# Side-chain swaps in a minibinder for a bacterial HIT domain-containing protein

The starting design is an 89-residue minibinder whose three helices and adjoining loops rest against a largely helical patch of a bacterial HIT domain-containing protein. All structures and binding effects here are model predictions, so experiments could show something different.

Target sequence: MSESRFSEIINGDRENEQIVFENNKFIVLTDRYRKTSVGSICLVIPKKHRQNLLELTESESKEIIPIINLISKSMQKAYKCNGIRVWTAVNKEAGQSIFHCHVHILPCKSIKDRLIANFPGIYDLKRLVTGKRELSKSLNYRLAEKLRIEINTYAQHNL

Starting binder: MLFDDLDESEFERISAIARDIMAYLRRQAAEEGYYDDAQNRAYINTDDEDERLARLARLKAAMAERYSDSPQRAADFDLFIALLRNDAD

In silico complex, binder last:
Amino acid sequence: MSESRFSEIINGDRENEQIVFENNKFIVLTDRYRKTSVGSICLVIPKKHRQNLLELTESESKEIIPIINLISKSMQKAYKCNGIRVWTAVNKEAGQSIFHCHVHILPCKSIKDRLIANFPGIYDLKRLVTGKRELSKSLNYRLAEKLRIEINTYAQHNL
Amino acid sequence: MLFDDLDESEFERISAIARDIMAYLRRQAAEEGYYDDAQNRAYINTDDEDERLARLARLKAAMAERYSDSPQRAADFDLFIALLRNDAD
């Protein structure tokens, strides 16, 4: 997902089906291209353009962990998995290719999910083999909706 | 669960196959003028269906040659391709 796509969603496309959580500082999107064996991969994205994790303000840094925890616990319930992988890359030397801060959250259950996590190019190979660029819209919708239901449940209990 | 049955040994063998494929694709991309990681991804992610199929066929032929003396690695390559093709979507 390019930097222009993040900006487009943040600044205008509020009906985007990728959105599973939003507050005044952050938006959380599902990944249109990749999933794990059990569910959607999510991106936690500050609304202000921060180049990477190290550019977050103190306020943003205090808020992002509770958001990651909310999404992660919601994934465990929605996708019936115990494993969660959280990662972000800082600068091109660590593999960052979109220079707007985003933190990946992956719901993990099987050893195959470690292959997905360890080889970021595996979905490029999947596209070479299958010709498919995006996940099916119906699958994306079902996975995102299962997650939204659990997110809303947790958010209500924490209001 | 259809895709959760890889053991650690299978995981390591599949990982080795993935590295071989990436090295091959990097070389092929360089021969066509794609020299950095973003350009390598553009090479792999072509929108031209005829070119995609040609690149896939060349990959399969190259790996069949590379693994011609190792039935296990040839089988591991086939498994890797099947995993990519049959991933639940």

The binder's first helix covers target residues I111, L115, F119 and L125. Its second meets L128 and V129, and its third lies against I122, L125 and V129. Salt bridges to the target's R114, D124 and K126, among others, accompany this hydrophobic surface.

Each variant is built on the running best and compared with it. Swaps are always in the binder, and residues numbered above 89 always belong to the target.

## 1. D37P

Q: Loop residue D37 has no steady contact with the target. What does proline do here?

A: It is predicted to improve binding, and this variant becomes the running best. P37 makes no steady contact either, so direct interactions don't explain the gain. Proline may stiffen the loop in a useful shape.

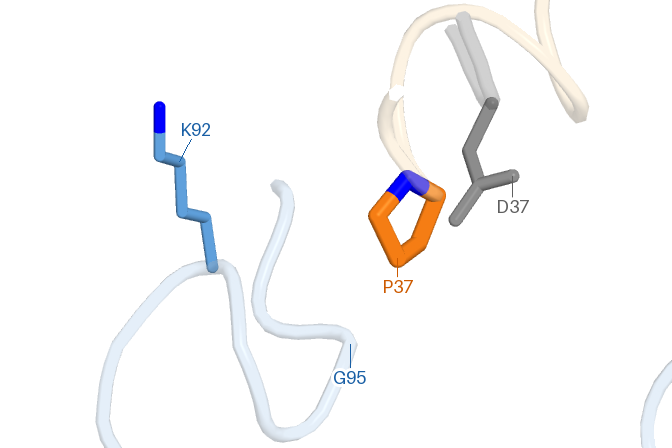
D37P near target K92 and G95, with the old side chain gray, the new one orange and target residues blue. Each close-up shows one of several predicted models, with close polar atoms joined by dashes; the text counts only contacts that most of the models share.

## 2. L25M/L84M

Q: L25 in helix 1 touches L128, while L84 in helix 3 sits against I122, L125, K126 and V129. What if both become methionine?

A: Predicted binding stays about the same, so the leucines remain. M25 shifts to D124 and L125, and M84 keeps the same partners, plausibly because methionine is also hydrophobic and similar in size.

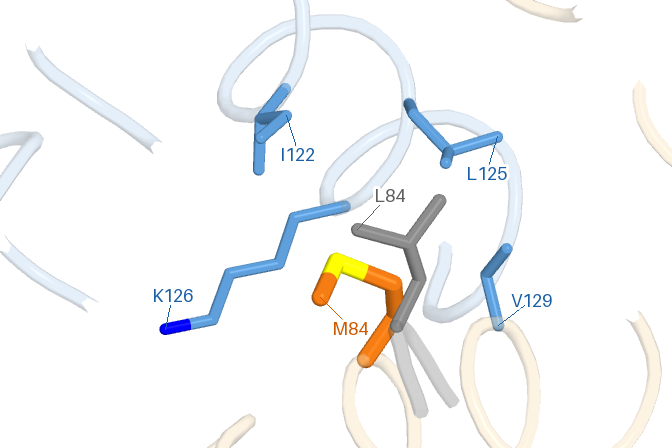
L84M with target I122, L125, K126 and V129.

## 3. A18I

Q: A18 in helix 1 rests against the target's F119. How does isoleucine compare?

A: The swap is predicted to improve binding and joins D37P in the running best. I18 still meets F119, and its larger hydrophobic side chain probably covers the aromatic ring more fully than a methyl group can.

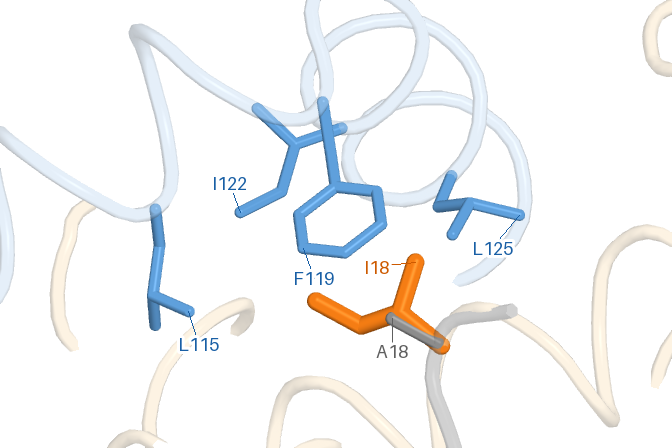
A18I with target L115, F119, I122 and L125.

## 4. D7I/L84D

Q: Loop residue D7 grazes I111, and L84 nestles among I122, L125, K126 and V129. What follows from isoleucine at 7 and aspartate at 84?

A: Together they are predicted to impair binding, and both are dropped. I7 remains peripheral, while D84 loses the leucine's partners and only brushes T130. Putting a charge at a hydrophobic site is the likelier cause, though neither swap is tested alone.

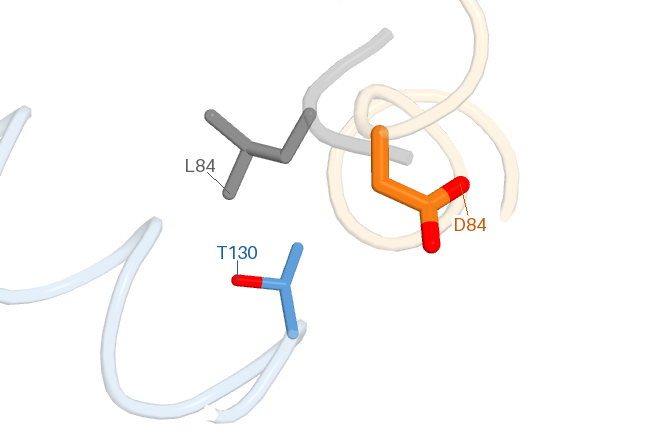
L84D near target T130, with the old binder overlaid on the new pose.

## 5. I44L

Q: Loop residue I44 leans on the target's D124. Does its isomer leucine behave differently?

A: Hardly, in terms of predicted binding, and I44 stays. L44 also meets D124, suggesting that either branching pattern fits.

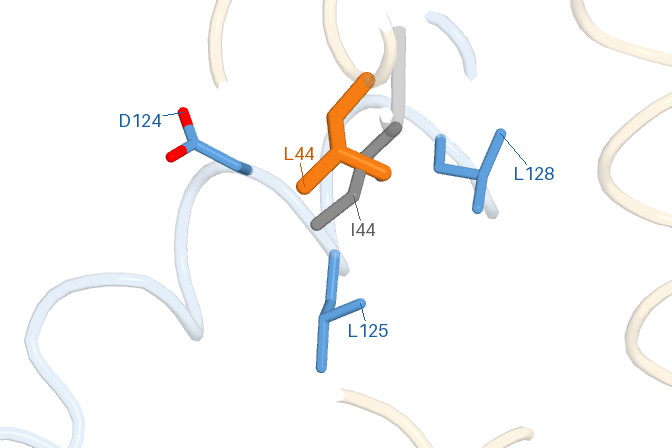
I44L with target D124, L125 and L128.

## 6. I14M/R52Y

Q: I14 in helix 1 touches L115. R52 in helix 2 contacts L128 and G131 and hydrogen-bonds to the backbone of L128 and V129. How do methionine and tyrosine fare?

A: This pair is predicted to impair binding and is set aside. M14 still touches L115 and Y52 still meets L128 and G131, but the backbone hydrogen bonds disappear. Their loss may be the cost, although a contribution from M14 cannot be excluded.

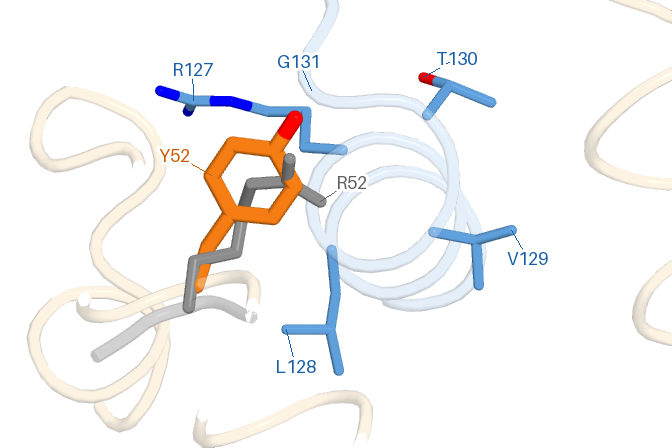
R52Y with target R127, L128, V129, T130 and G131.

## 7. L6Y/I18Y

Q: Loop residue L6 contacts I111, K112 and L115, and I18 contacts F119. What happens with tyrosine at both?

A: Binding is predicted to change little, and the running best stands. Y6 meets S110, I111 and R114. Y18 spreads over F119, G121, I122 and L125 and hydrogen-bonds to the G121 backbone. That wider reach brings no net gain, though the swaps could offset each other.

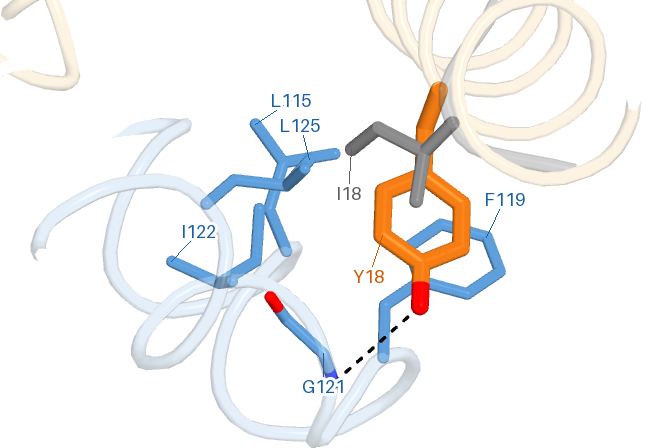
I18Y with target L115, F119, G121, I122 and L125.

## 8. N45M/L56F

Q: Loop residue N45 touches R127 and hydrogen-bonds to the backbone of D124 and L128, while L56 in helix 2 touches V129. What do methionine and phenylalanine bring?

A: Predicted binding holds level, and neither is kept. M45 has no lasting contact, whereas F56 reaches both L128 and V129. The added packing might compensate for the lost hydrogen bonds.

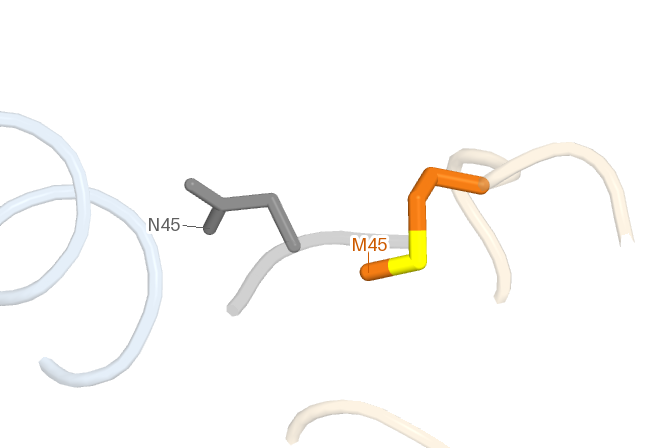
N45M, with the old binder overlaid on the new pose and no target residue close enough to draw.

## 9. D89N

Q: The binder's terminal D89 lightly brushes S136 and L139. Does neutralizing its side chain matter?

A: No real change in binding is predicted, so D89 stays. N89 has no steady partner, which suggests that this side-chain charge contributes little.

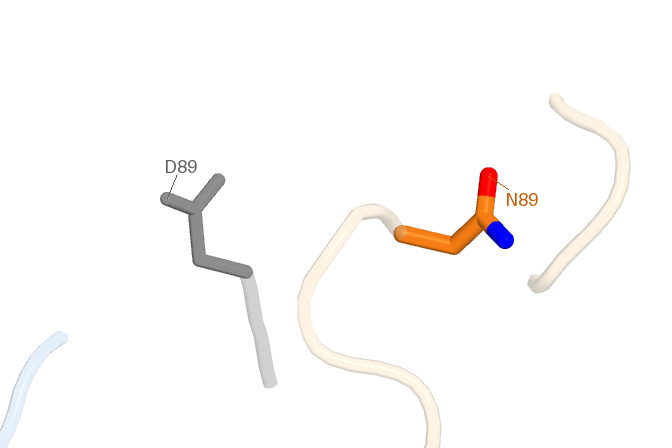
D89N, with the old binder overlaid on the new pose and no target residue within drawing range.

## 10. A38Y

Q: Loop residue A38 hydrogen-bonds through its backbone to the target's K92. What is the effect of tyrosine?

A: The variant roughly ties the running best in predicted binding and is not adopted. Y38 lies against K92 and E93 in place of that hydrogen bond, perhaps an even trade.

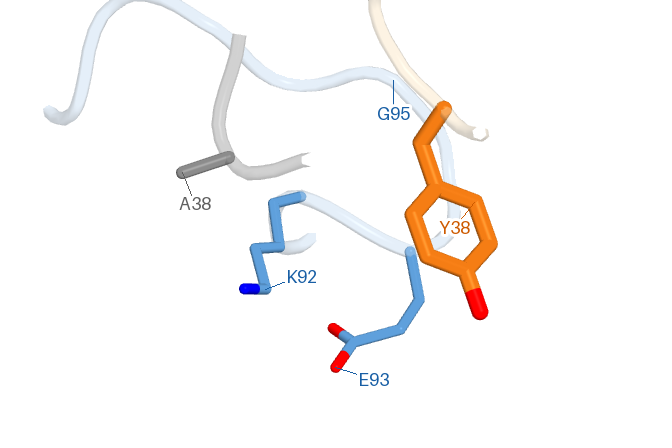
A38Y near target K92, E93 and G95, with the old binder overlaid on the new pose.

## 11. L84W

Q: L84 contacts I122, L125, K126 and V129. How does the site respond to tryptophan?

A: With little shift in predicted binding, so leucine is retained. W84 keeps all those partners except L125. Alongside the methionine and aspartate variants, this suggests that hydrophobic character matters more here than exact size.

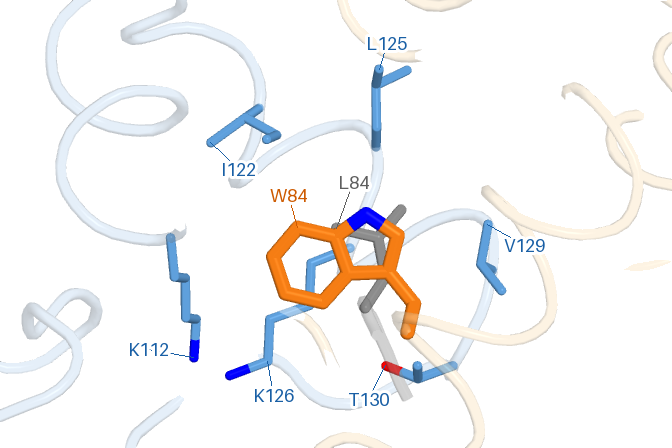
L84W with target K112, I122, L125, K126, V129 and T130.

## 12. F11Y

Q: F11 in helix 1 lies against I111, R114 and L115. What does adding a hydroxyl do?

A: It leaves predicted binding essentially unchanged, and F11 stays. Y11 preserves those contacts and adds a hydrogen bond to N118, which may only repay the cost of taking the hydroxyl out of water.

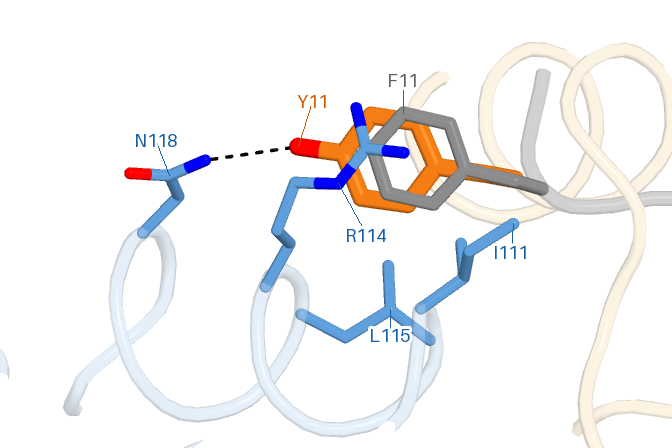
F11Y with target I111, R114, L115 and N118.

## 13. F11R/S15F

Q: F11 contacts I111, R114 and L115, and S15, one helical turn along, touches F119. What if they become arginine and phenylalanine?

A: The combination is predicted to impair binding severely and is discarded. F15 meets L115 and F119. R11 keeps only the I111 packing and brings a positive charge close to the target's R114. Repulsion and the missing ring are plausible causes, but crowding by F15 could contribute.

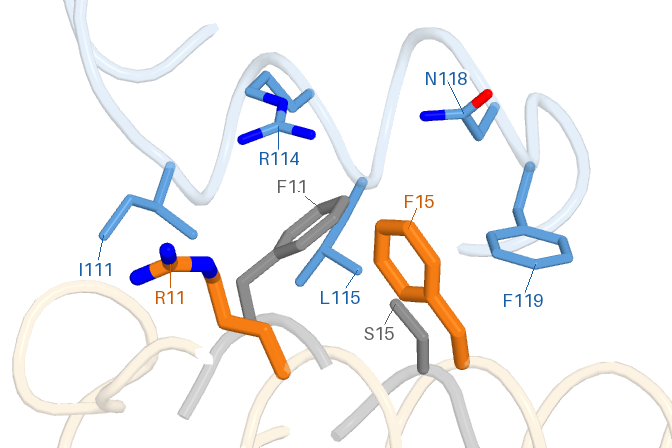
F11R/S15F with target I111, R114, L115, N118 and F119.

## 14. D89E

Q: D89 makes only glancing contact with S136 and L139. Does a longer acidic side chain change anything?

A: Predicted binding is much the same, and the swap is left out. E89 just skims the target's K35, S37 and L139, consistent with a loosely held chain end.

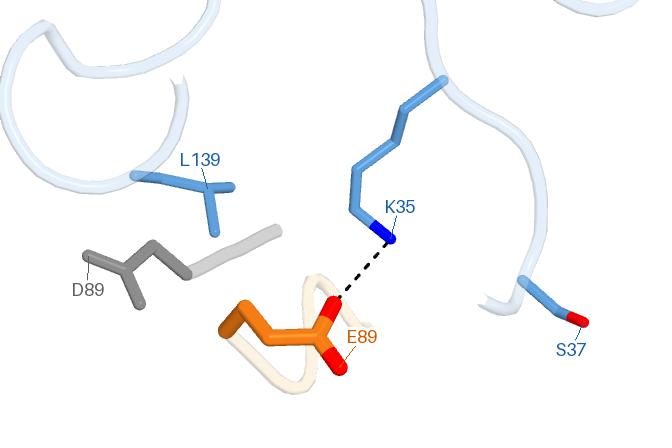
D89E near target K35, S37 and L139, with the old binder overlaid on the new pose.

## 15. L59I

Q: L59 in helix 2 only just reaches L128. What about isoleucine?

A: This swap is predicted to be neutral for binding, so L59 remains. I59 is similarly marginal, probably too far out for its shape to matter.

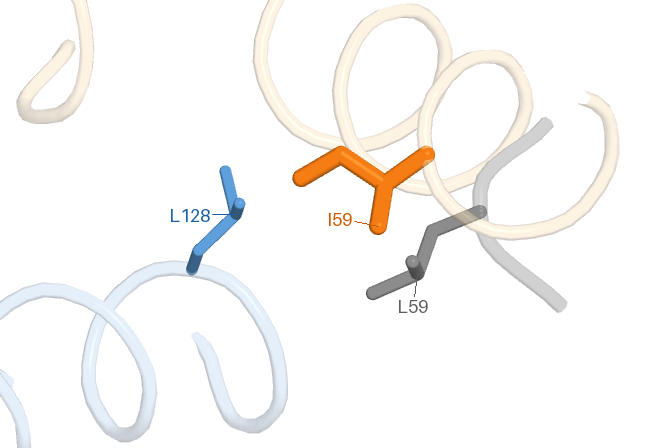
L59I with target L128.

## 16. I44V/F80W

Q: I44 touches D124, and F80 in helix 3 rests on I122 and L125. What comes of shrinking the first and enlarging the second?

A: Doing both is predicted to impair binding sharply, and the running best is unchanged. V44 moves to L128, while W80 retains I122 and L125. These contacts don't explain so large a drop. Tryptophan may fit poorly, but the two effects cannot be separated.

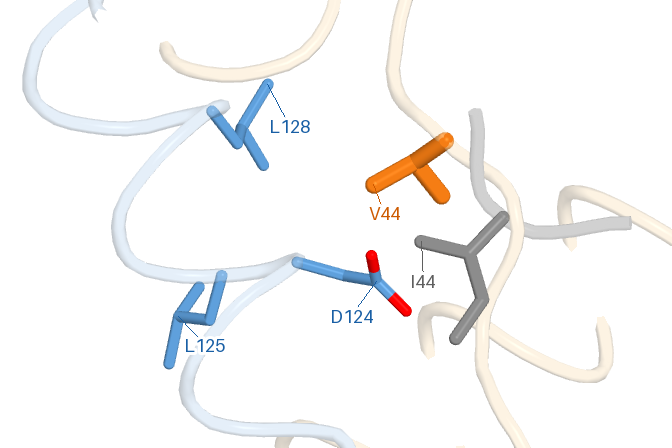
I44V with target D124, L125 and L128.

## 17. E31A

Q: E31 in helix 1 has no persistent target partner. What does trimming it to alanine do?

A: Very little to predicted binding, and E31 is kept. A31 also stays clear of the target. Elsewhere, the salt bridge from binder R41 to target D124 disappears without evident cost.

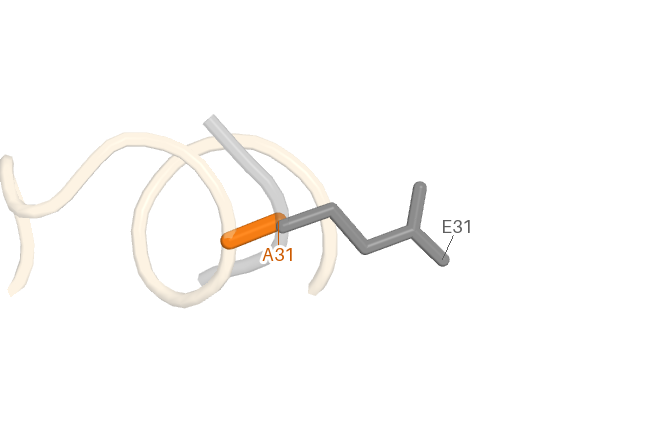
E31A, with no target residue near enough to draw.

## 18. D7S/R41N

Q: D7 grazes I111, and loop residue R41 forms a salt bridge with D124. How do the uncharged serine and asparagine compare?

A: They are predicted to improve binding, and both are carried forward. S7 still grazes I111, and N41 rests against D124. The binder's F3 gains contacts with K112, L115 and I122 as its D5 leaves S110 and I111. That repacking may help, but it also appears with L59I without a gain, so the cause is uncertain and neither swap can take sole credit.

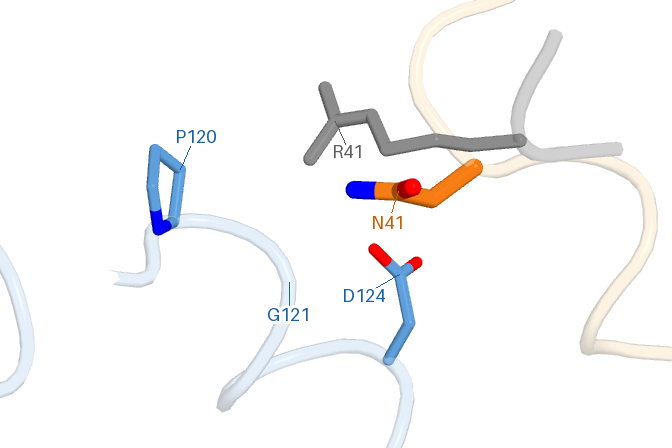
R41N with target P120, G121 and D124.

## What this target wants from a binder

The best design overall carries D7S/A18I/D37P/R41N. Together these swaps are predicted to improve binding greatly over the start, and the interface is modelled with confidence.

Final binder: MLFDDLSESEFERISAIIRDIMAYLRRQAAEEGYYDPAQNNAYINTDDEDERLARLARLKAAMAERYSDSPQRAADFDLFIALLRNDAD

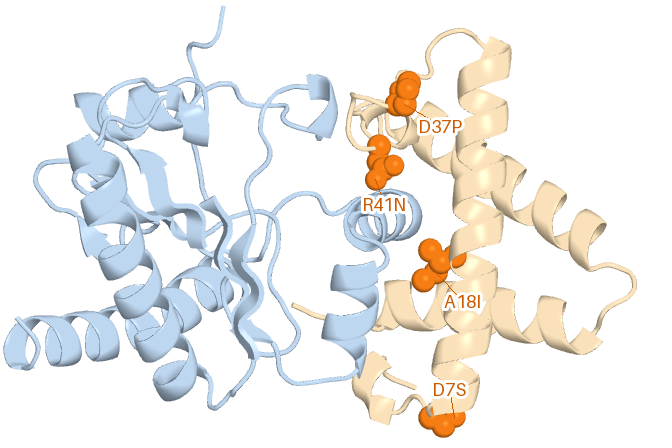
The final complex, with the target pale blue, the binder pale orange and side chains that differ from the start as orange spheres.

The predictions favor hydrophobic cover along the target's helical patch. That means an aromatic ring at binder position 11 against I111 and L115, and a hydrophobic side chain larger than alanine at 18 against F119. Phenylalanine at 80 and a sizeable nonpolar residue at 84 cover I122, L125 and V129.

Around that core, they favor keeping arginine at 52 to hydrogen-bond with the target backbone, along with proline at 37 and the pairing of serine at 7 with asparagine at 41. Positions 31, 59 and 89 appear indifferent to the swaps tried.

The predictions argue against aspartate at 84, a positive charge at 11 beside the target's R114, tyrosine at 52, and the I44V/F80W combination. Each warning comes from a double swap, so blame on any single residue remains an inference.